The target is a response regulator from Ekhidna sp.

Target sequence: MKLFTIDDDELIHKLYGLYLNDLMSGYRMESFFNGYDAIKYFEDHHSDGFDLPDLIILDINMPIMDGVEFLHQFNTIAPLLSKVPSIFIVTSCLLEEDYLRNLNYVTGVFNKPILKNTLKDMIFNQMQYD

Starting nanobody, numbered sequentially along its chain: QVQLVESGGGLVQAGGSLRLSCAASGSIFPIYSMGWYRQAPGKQRDFLAVIRSNGRAQYADSVKGRFTISRDNAKNTAYLQMNSLKVEDTAVYYCAALESTSISIIYWGQGTQVTVSS

Predicted starting complex, target first:
Amino acid sequence: MKLFTIDDDELIHKLYGLYLNDLMSGYRMESFFNGYDAIKYFEDHHSDGFDLPDLIILDINMPIMDGVEFLHQFNTIAPLLSKVPSIFIVTSCLLEEDYLRNLNYVTGVFNKPILKNTLKDMIFNQMQYD
Amino acid sequence: QVQLVESGGGLVQAGGSLRLSCAASGSIFPIYSMGWYRQAPGKQRDFLAVIRSNGRAQYADSVKGRFTISRDNAKNTAYLQMNSLKVEDTAVYYCAALESTSISIIYWGQGTQVTVSS
């Protein structure tokens, strides 16, 4: 299991690390603090499924490139990736939840912060939405 | 540095065909991968096809069998042959130049409108 956490808040990345240490062993987590660095990673590692994530936890409000712009850019390169992750948006503001849920590659949208059991469900059972 | 200019768009009836061209300015066209994308109003910009510098092509499932991408490196031009057009193919079509090793999109064209009427 490889996870990307994309959030400008360092404490959120540490929280997810603590949750994952309690939930499982042998995971790999890579942290990005804006959408631009994450997009560049995908562009540079597009052909190696071991380097690509199974899951992304994505914040919307970030400097440099926000989560919506990340998703638009990701949409243009995702068909060229050797593996395409599931994307969960975790954000402090759900005012446009229906818009966010309809963006390509978005599996779910949650209010920040998420609980450990929510992260467990993302990883092991994949949440389904009607 | 490099400019991409699409042409060949227009109005066509369903079942018809169009050929789009993407002319590139600049001397380094042969090293890029060339892509075609489209965007309908209110939608995200979607991948259609890419052709590498060596001529190998990849297509989105939605257009495979109907669209053909090609390139002429001597003319610095990429092409998209679109056959069996459907109303849902109506969009602005964009040419893109990509780094061949990283899939970074370096340049976008301005776009050309394709309208398919029933």

All structures and binding outcomes here are predicted, not measured.

## Trial 1: Q58Y

Q58Y is predicted to weaken binding sharply. In the starting design, our first incumbent, this CDR2 glutamine hydrogen-bonds to the backbone of target P79. A bulkier, stiffer tyrosine may not fit there, though the variant yields no reliable pose to check.

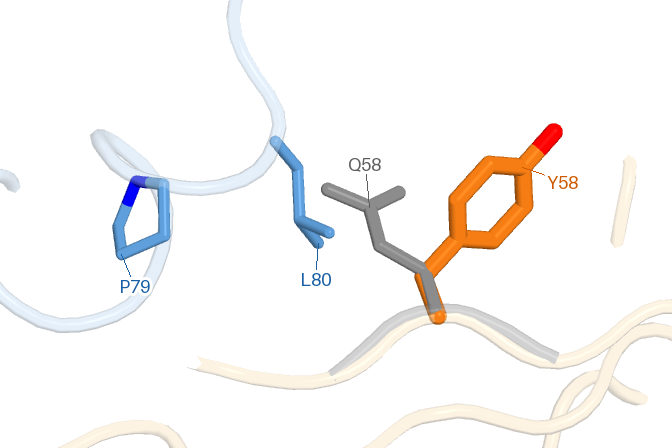
Q58Y overlaid on the earlier pose, with the old side chain gray, the new one orange, and target P79 and L80 blue. Only one of the repeated predictions is pictured each time, with dashes for its possible hydrogen bonds; the description keeps to bonds found in a majority of the models.

## Trial 2: S102L, S104D, I105L

Once S102L, S104D and I105L enter CDR3, the nanobody becomes a much weaker binder in the model. Binder S104 hydrogen-bonds to target E43, which binder S102 and I105 only graze. Aspartate could repel that glutamate, but the three swaps cannot be judged separately.

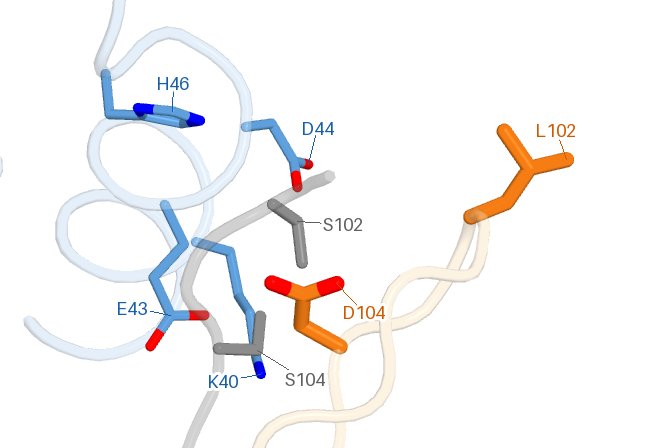
S102L and S104D on the earlier pose, near target E43, D44 and H46.

## Trial 3: V50F

For V50F, the prediction is strongly unfavorable. Binder V50, in CDR2, lightly touches target L80. Phenylalanine leaves the complex unresolved, perhaps because a light contact need not mean room for a ring.

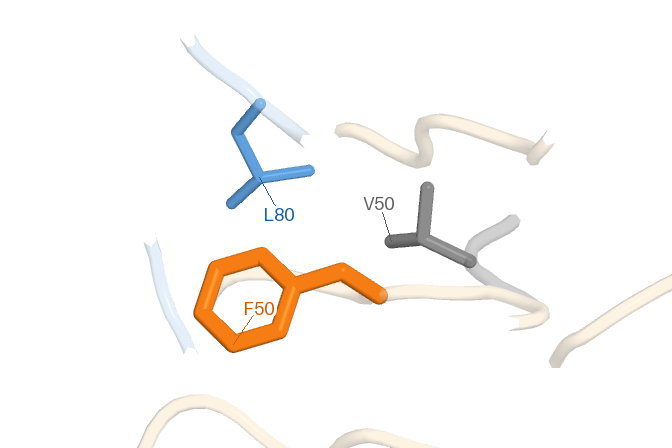
V50F beside target L80.

## Trial 4: I103V, S104V, I105P

Modeled here are I103V, S104V and I105P in CDR3, and they appear to enhance binding. Binder V103 keeps isoleucine's packing against target H46, I77 and L80, but not E43. Binder V104 trades serine's hydrogen bond for packing against target I39, E43 and I77, while binder P105 just brushes target T76.

Elsewhere, binder R45 gains packing on target T76, binder Y37 and Q58 lose their hydrogen bonds to the target backbone, and binder E99 nears the like-charged target E43. Added hydrophobic contact and a stiffer loop may outweigh those costs. All three swaps pass into the new incumbent.

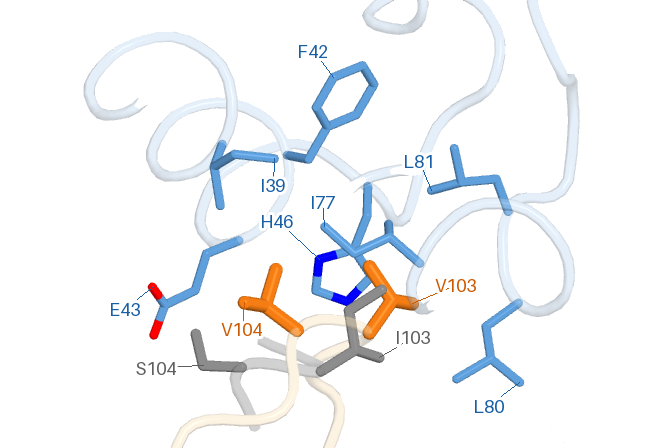
I103V and S104V among target I39, E43, H46, I77 and L80.

## Trial 5: V50E, L98V

V50E with L98V greatly weakens predicted binding. Both original residues, in CDR2 and CDR3 respectively, skim target L80. Placing a charge beside that leucine is plausibly costly, although the shorter side chain at binder 98 may contribute.

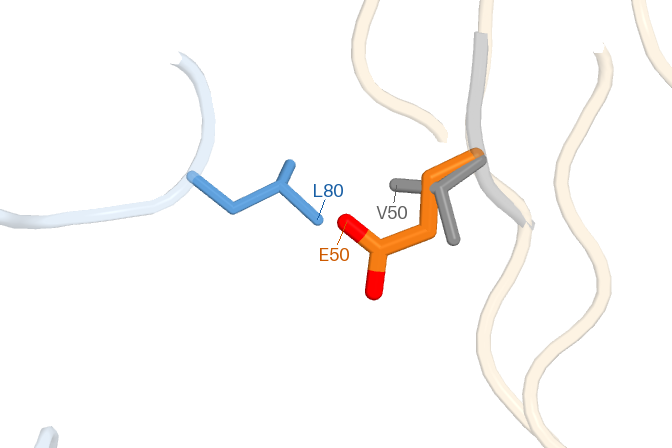
V50E on the earlier pose, beside target L80.

## Trial 6: S102A, V103A, V104L

With S102A, V103A and V104L, the nanobody is expected to bind far more weakly. Binder S102 is peripheral, but the two valines cover target I39, I77 and L80 between them. Alanine at 103 may leave a gap and leucine at 104 may crowd the patch; no dependable pose confirms either idea.

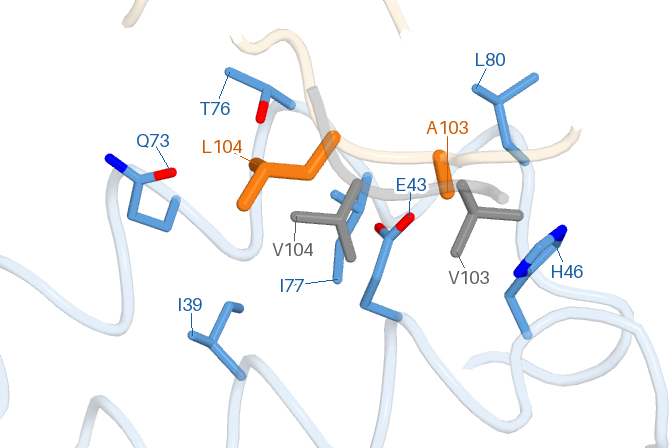
V103A and V104L among target I39, E43, H46, I77 and L80.

## Trial 7: S102N

For S102N, the computed effect is favorable. Serine in this CDR3 position hardly reaches target E43 and H46, whereas asparagine packs against both and hydrogen-bonds to the E43 backbone. Binder Y37 regains its bond to the backbone of target T76, while the backbone of binder T101 loses one to target H46. The amide's extra reach probably helps, and N102 joins the incumbent.

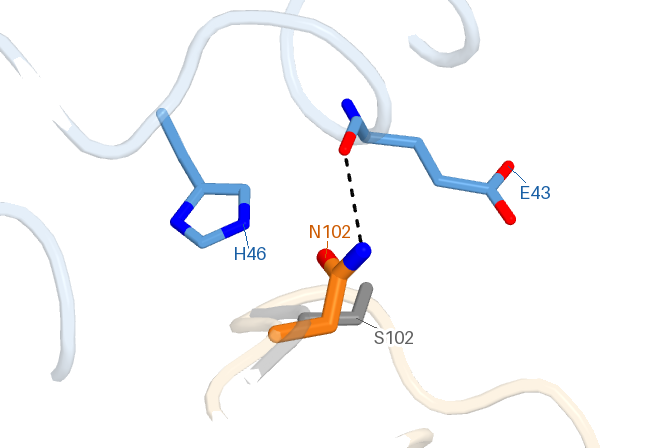
S102N beside target E43 and H46.

## Trial 8: R52L, I106D

This trial models R52L and I106D, which appear to impair binding severely. Binder R52 in CDR2 grazes target L80, and binder I106 in CDR3 grazes target E43. Such slight contacts explain little, though another carboxylate near E43 could be repelled.

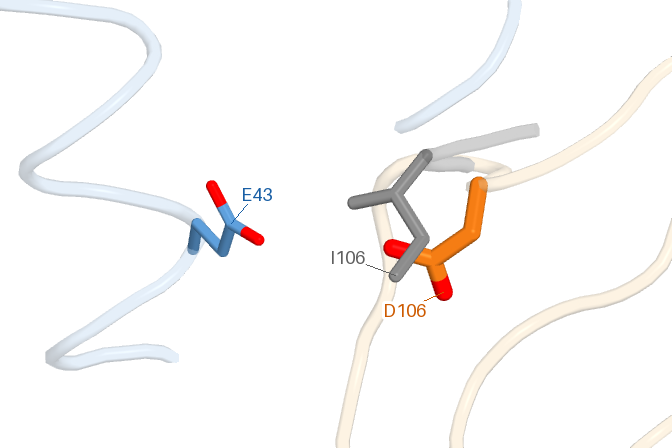
I106D beside target E43.

## Trial 9: L98I, V103I, P105I

L98I, V103I and P105I are predicted to weaken binding greatly. Of these CDR3 residues, only V103 packs firmly, against target H46, I77 and L80. The starting design docks with isoleucine at both 103 and 105, so simple bulk is an incomplete explanation; the surrounding loop sequence may matter.

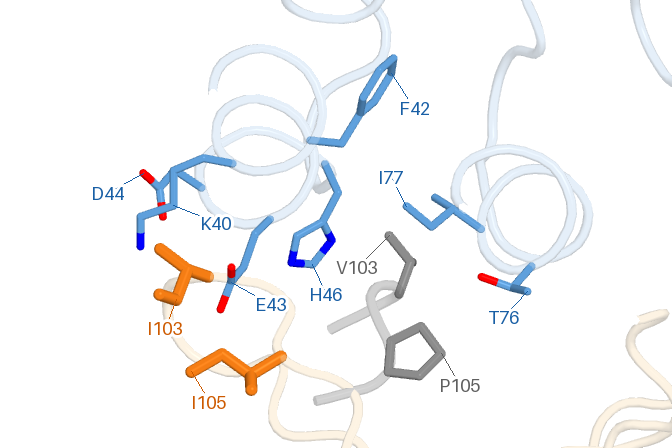
V103I and P105I on the earlier pose, near target E43, H46, T76 and I77.

## Trial 10: T101S

Once T101S is introduced, the modeled binder is neither appreciably tighter nor weaker. Either residue at this CDR3 position makes only glancing contact with target H46, suggesting that threonine's methyl group adds little. The incumbent keeps T101.

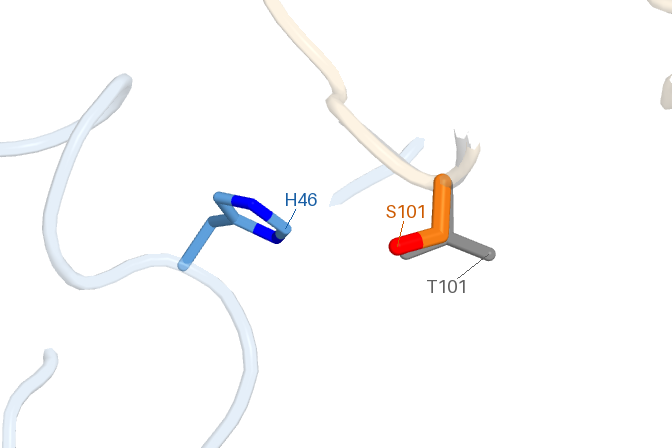
T101S beside target H46.

## Trial 11: L98K, N102Y, I106V

For L98K, N102Y and I106V in CDR3, the prediction is highly unfavorable. The swaps remove the amide that bonds to the backbone of target E43, put a charge near target L80, and trim a marginal contact with E43. Either of the first two could hurt, but the variant's placement is too uncertain to tell.

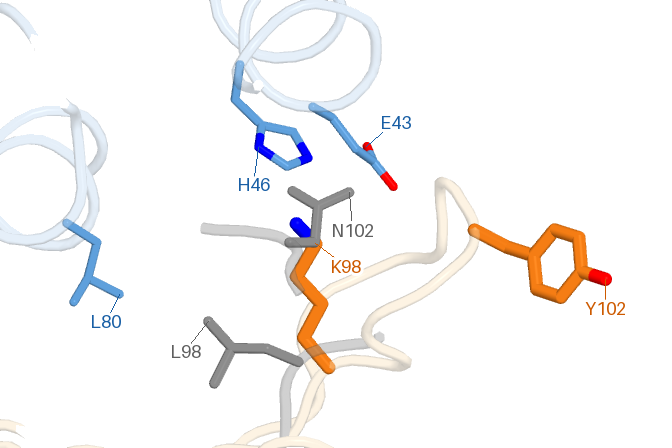
N102Y and L98K on the earlier pose, near target E43, H46 and L80.

## Trial 12: P30S, Q58N, V103R

Modeled together, P30S, Q58N and V103R appear to impair binding badly. Binder P30 in CDR1 has no consistent target contact, and binder Q58 now only skims target L80. Suspicion therefore falls on V103R, which brings a long, charged side chain to target I77 and L80, although it is not tested alone.

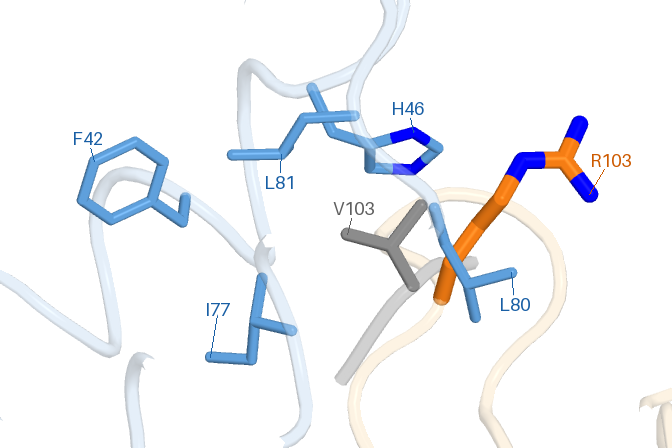
V103R on the earlier pose, among target F42, H46, I77, L80 and L81.

## Trial 13: V50A, N102R

V50A with N102R sharply weakens computed binding. Alanine shortens a side chain that scarcely reaches target L80, and arginine replaces the asparagine nestled against target E43 and H46. A positive charge might seem suited to this acidic edge, but it is not enough in this pairing.

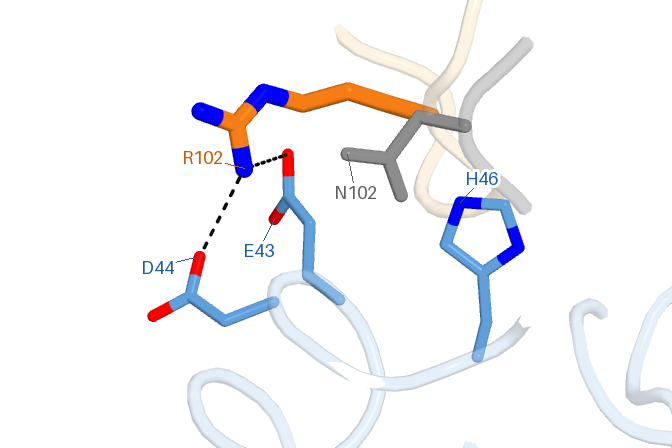
N102R near target E43, D44 and H46.

## Trial 14: T101S, N102G

Once T101S and N102G are introduced, the nanobody becomes a tighter binder in the prediction. Glycine gives up asparagine's hydrogen bond and packing, yet the CDR3 backbone now bonds to target H46 through S101, and to target E43 through V103 and V104. Binder V104 also renews its packing on target I39. Binder E99 no longer sits close to target E43, though binder Y37 loses its bond to target T76.

Since T101S alone changes little, glycine is the likelier cause, perhaps letting the loop adopt a shape that presents its backbone. Both swaps enter the incumbent.

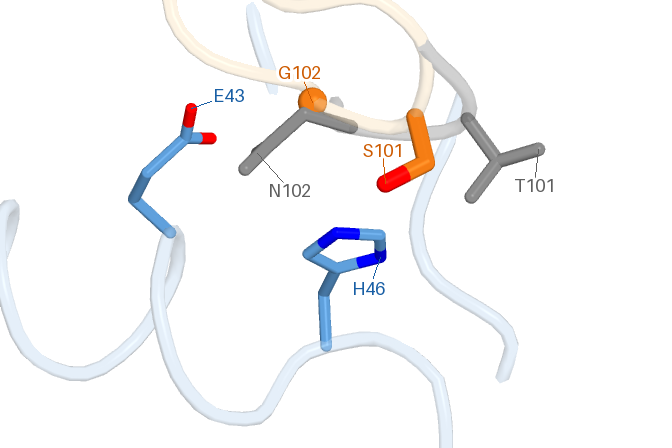
N102G and T101S beside target E43 and H46.

## Trial 15: G102Q

For G102Q, the modeled effect is strongly unfavorable. Glutamine packs against target E43 and bonds to its backbone, much as asparagine does. However, binder V103 and V104 lose their backbone bonds to E43, and V104 loses its packing on target I39. A side chain's own gains can apparently cost its neighbors more.

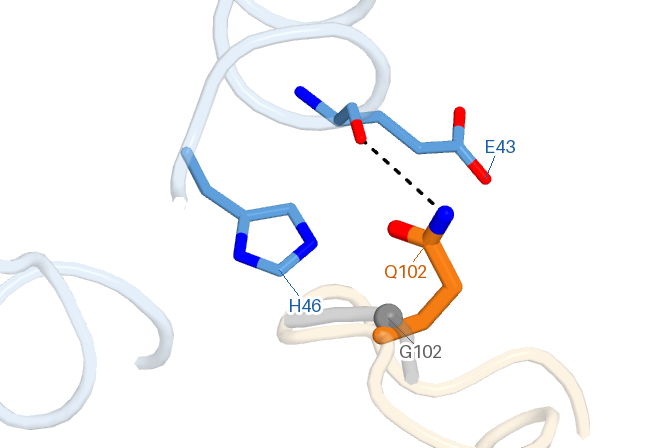
G102Q beside target E43 and H46.

## Trial 16: S101T, V103I, P105H

What is modeled here is S101T with V103I and P105H, and the set appears to impair binding heavily. In the incumbent, binder S101 and V103 make backbone bonds to target H46 and E43 respectively, while binder P105 brushes target T76. Adding bulk and removing proline's constraint may disturb this arrangement, but no trustworthy pose emerges.

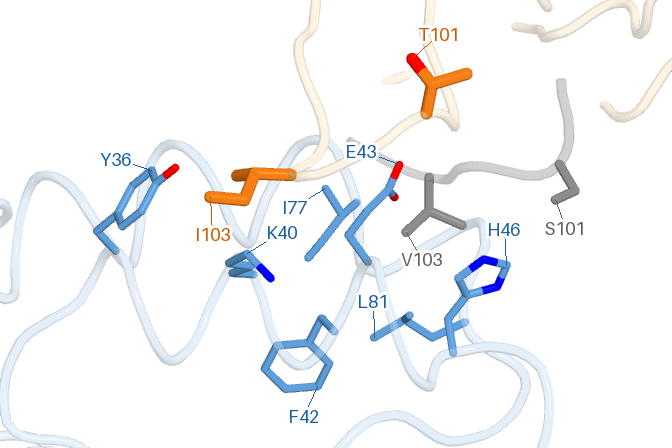
V103I and S101T on the earlier pose, near target F42, E43, H46 and I77.

## What the predictions favor

The best design comes from trial 14. It carries T101S, S102G, I103V, S104V and I105P, and is predicted to bind far better than the start, with a confidently modeled interface.

Final sequence: QVQLVESGGGLVQAGGSLRLSCAASGSIFPIYSMGWYRQAPGKQRDFLAVIRSNGRAQYADSVKGRFTISRDNAKNTAYLQMNSLKVEDTAVYYCAALESSGVVPIYWGQGTQVTVSS

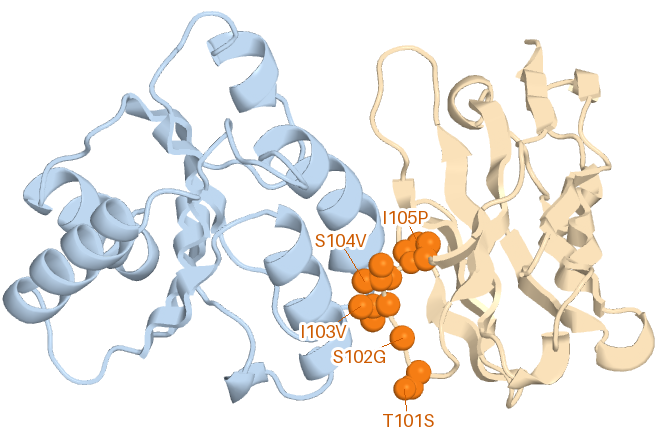
The final complex, with the target pale blue, the binder pale orange, and side chains changed from the start as orange spheres.

The predicted interface rests partly on framework residues that no swap tests. Binder Q44 hydrogen-bonds to target H72 and N104, and binder D46 and the R45 backbone bond to target N75. The binder's aromatic Y37 lies against target T76, and its F47 against target P79 and L80.

In CDR3, the predictions favor compact hydrophobic side chains, with valines at 103 and 104 covering target I39, I77 and L80, accompanied by proline at 105. They also favor serine at 101 paired with glycine at 102, where the loop backbone bonds to target E43 and H46.

They disfavor aromatic swaps at binder 50 and 58, and glutamine in place of glycine 102. Less certainly, since these changes come in groups, they disfavor large residues at binder 102, new acids near target E43, and new charges beside target I77 and L80.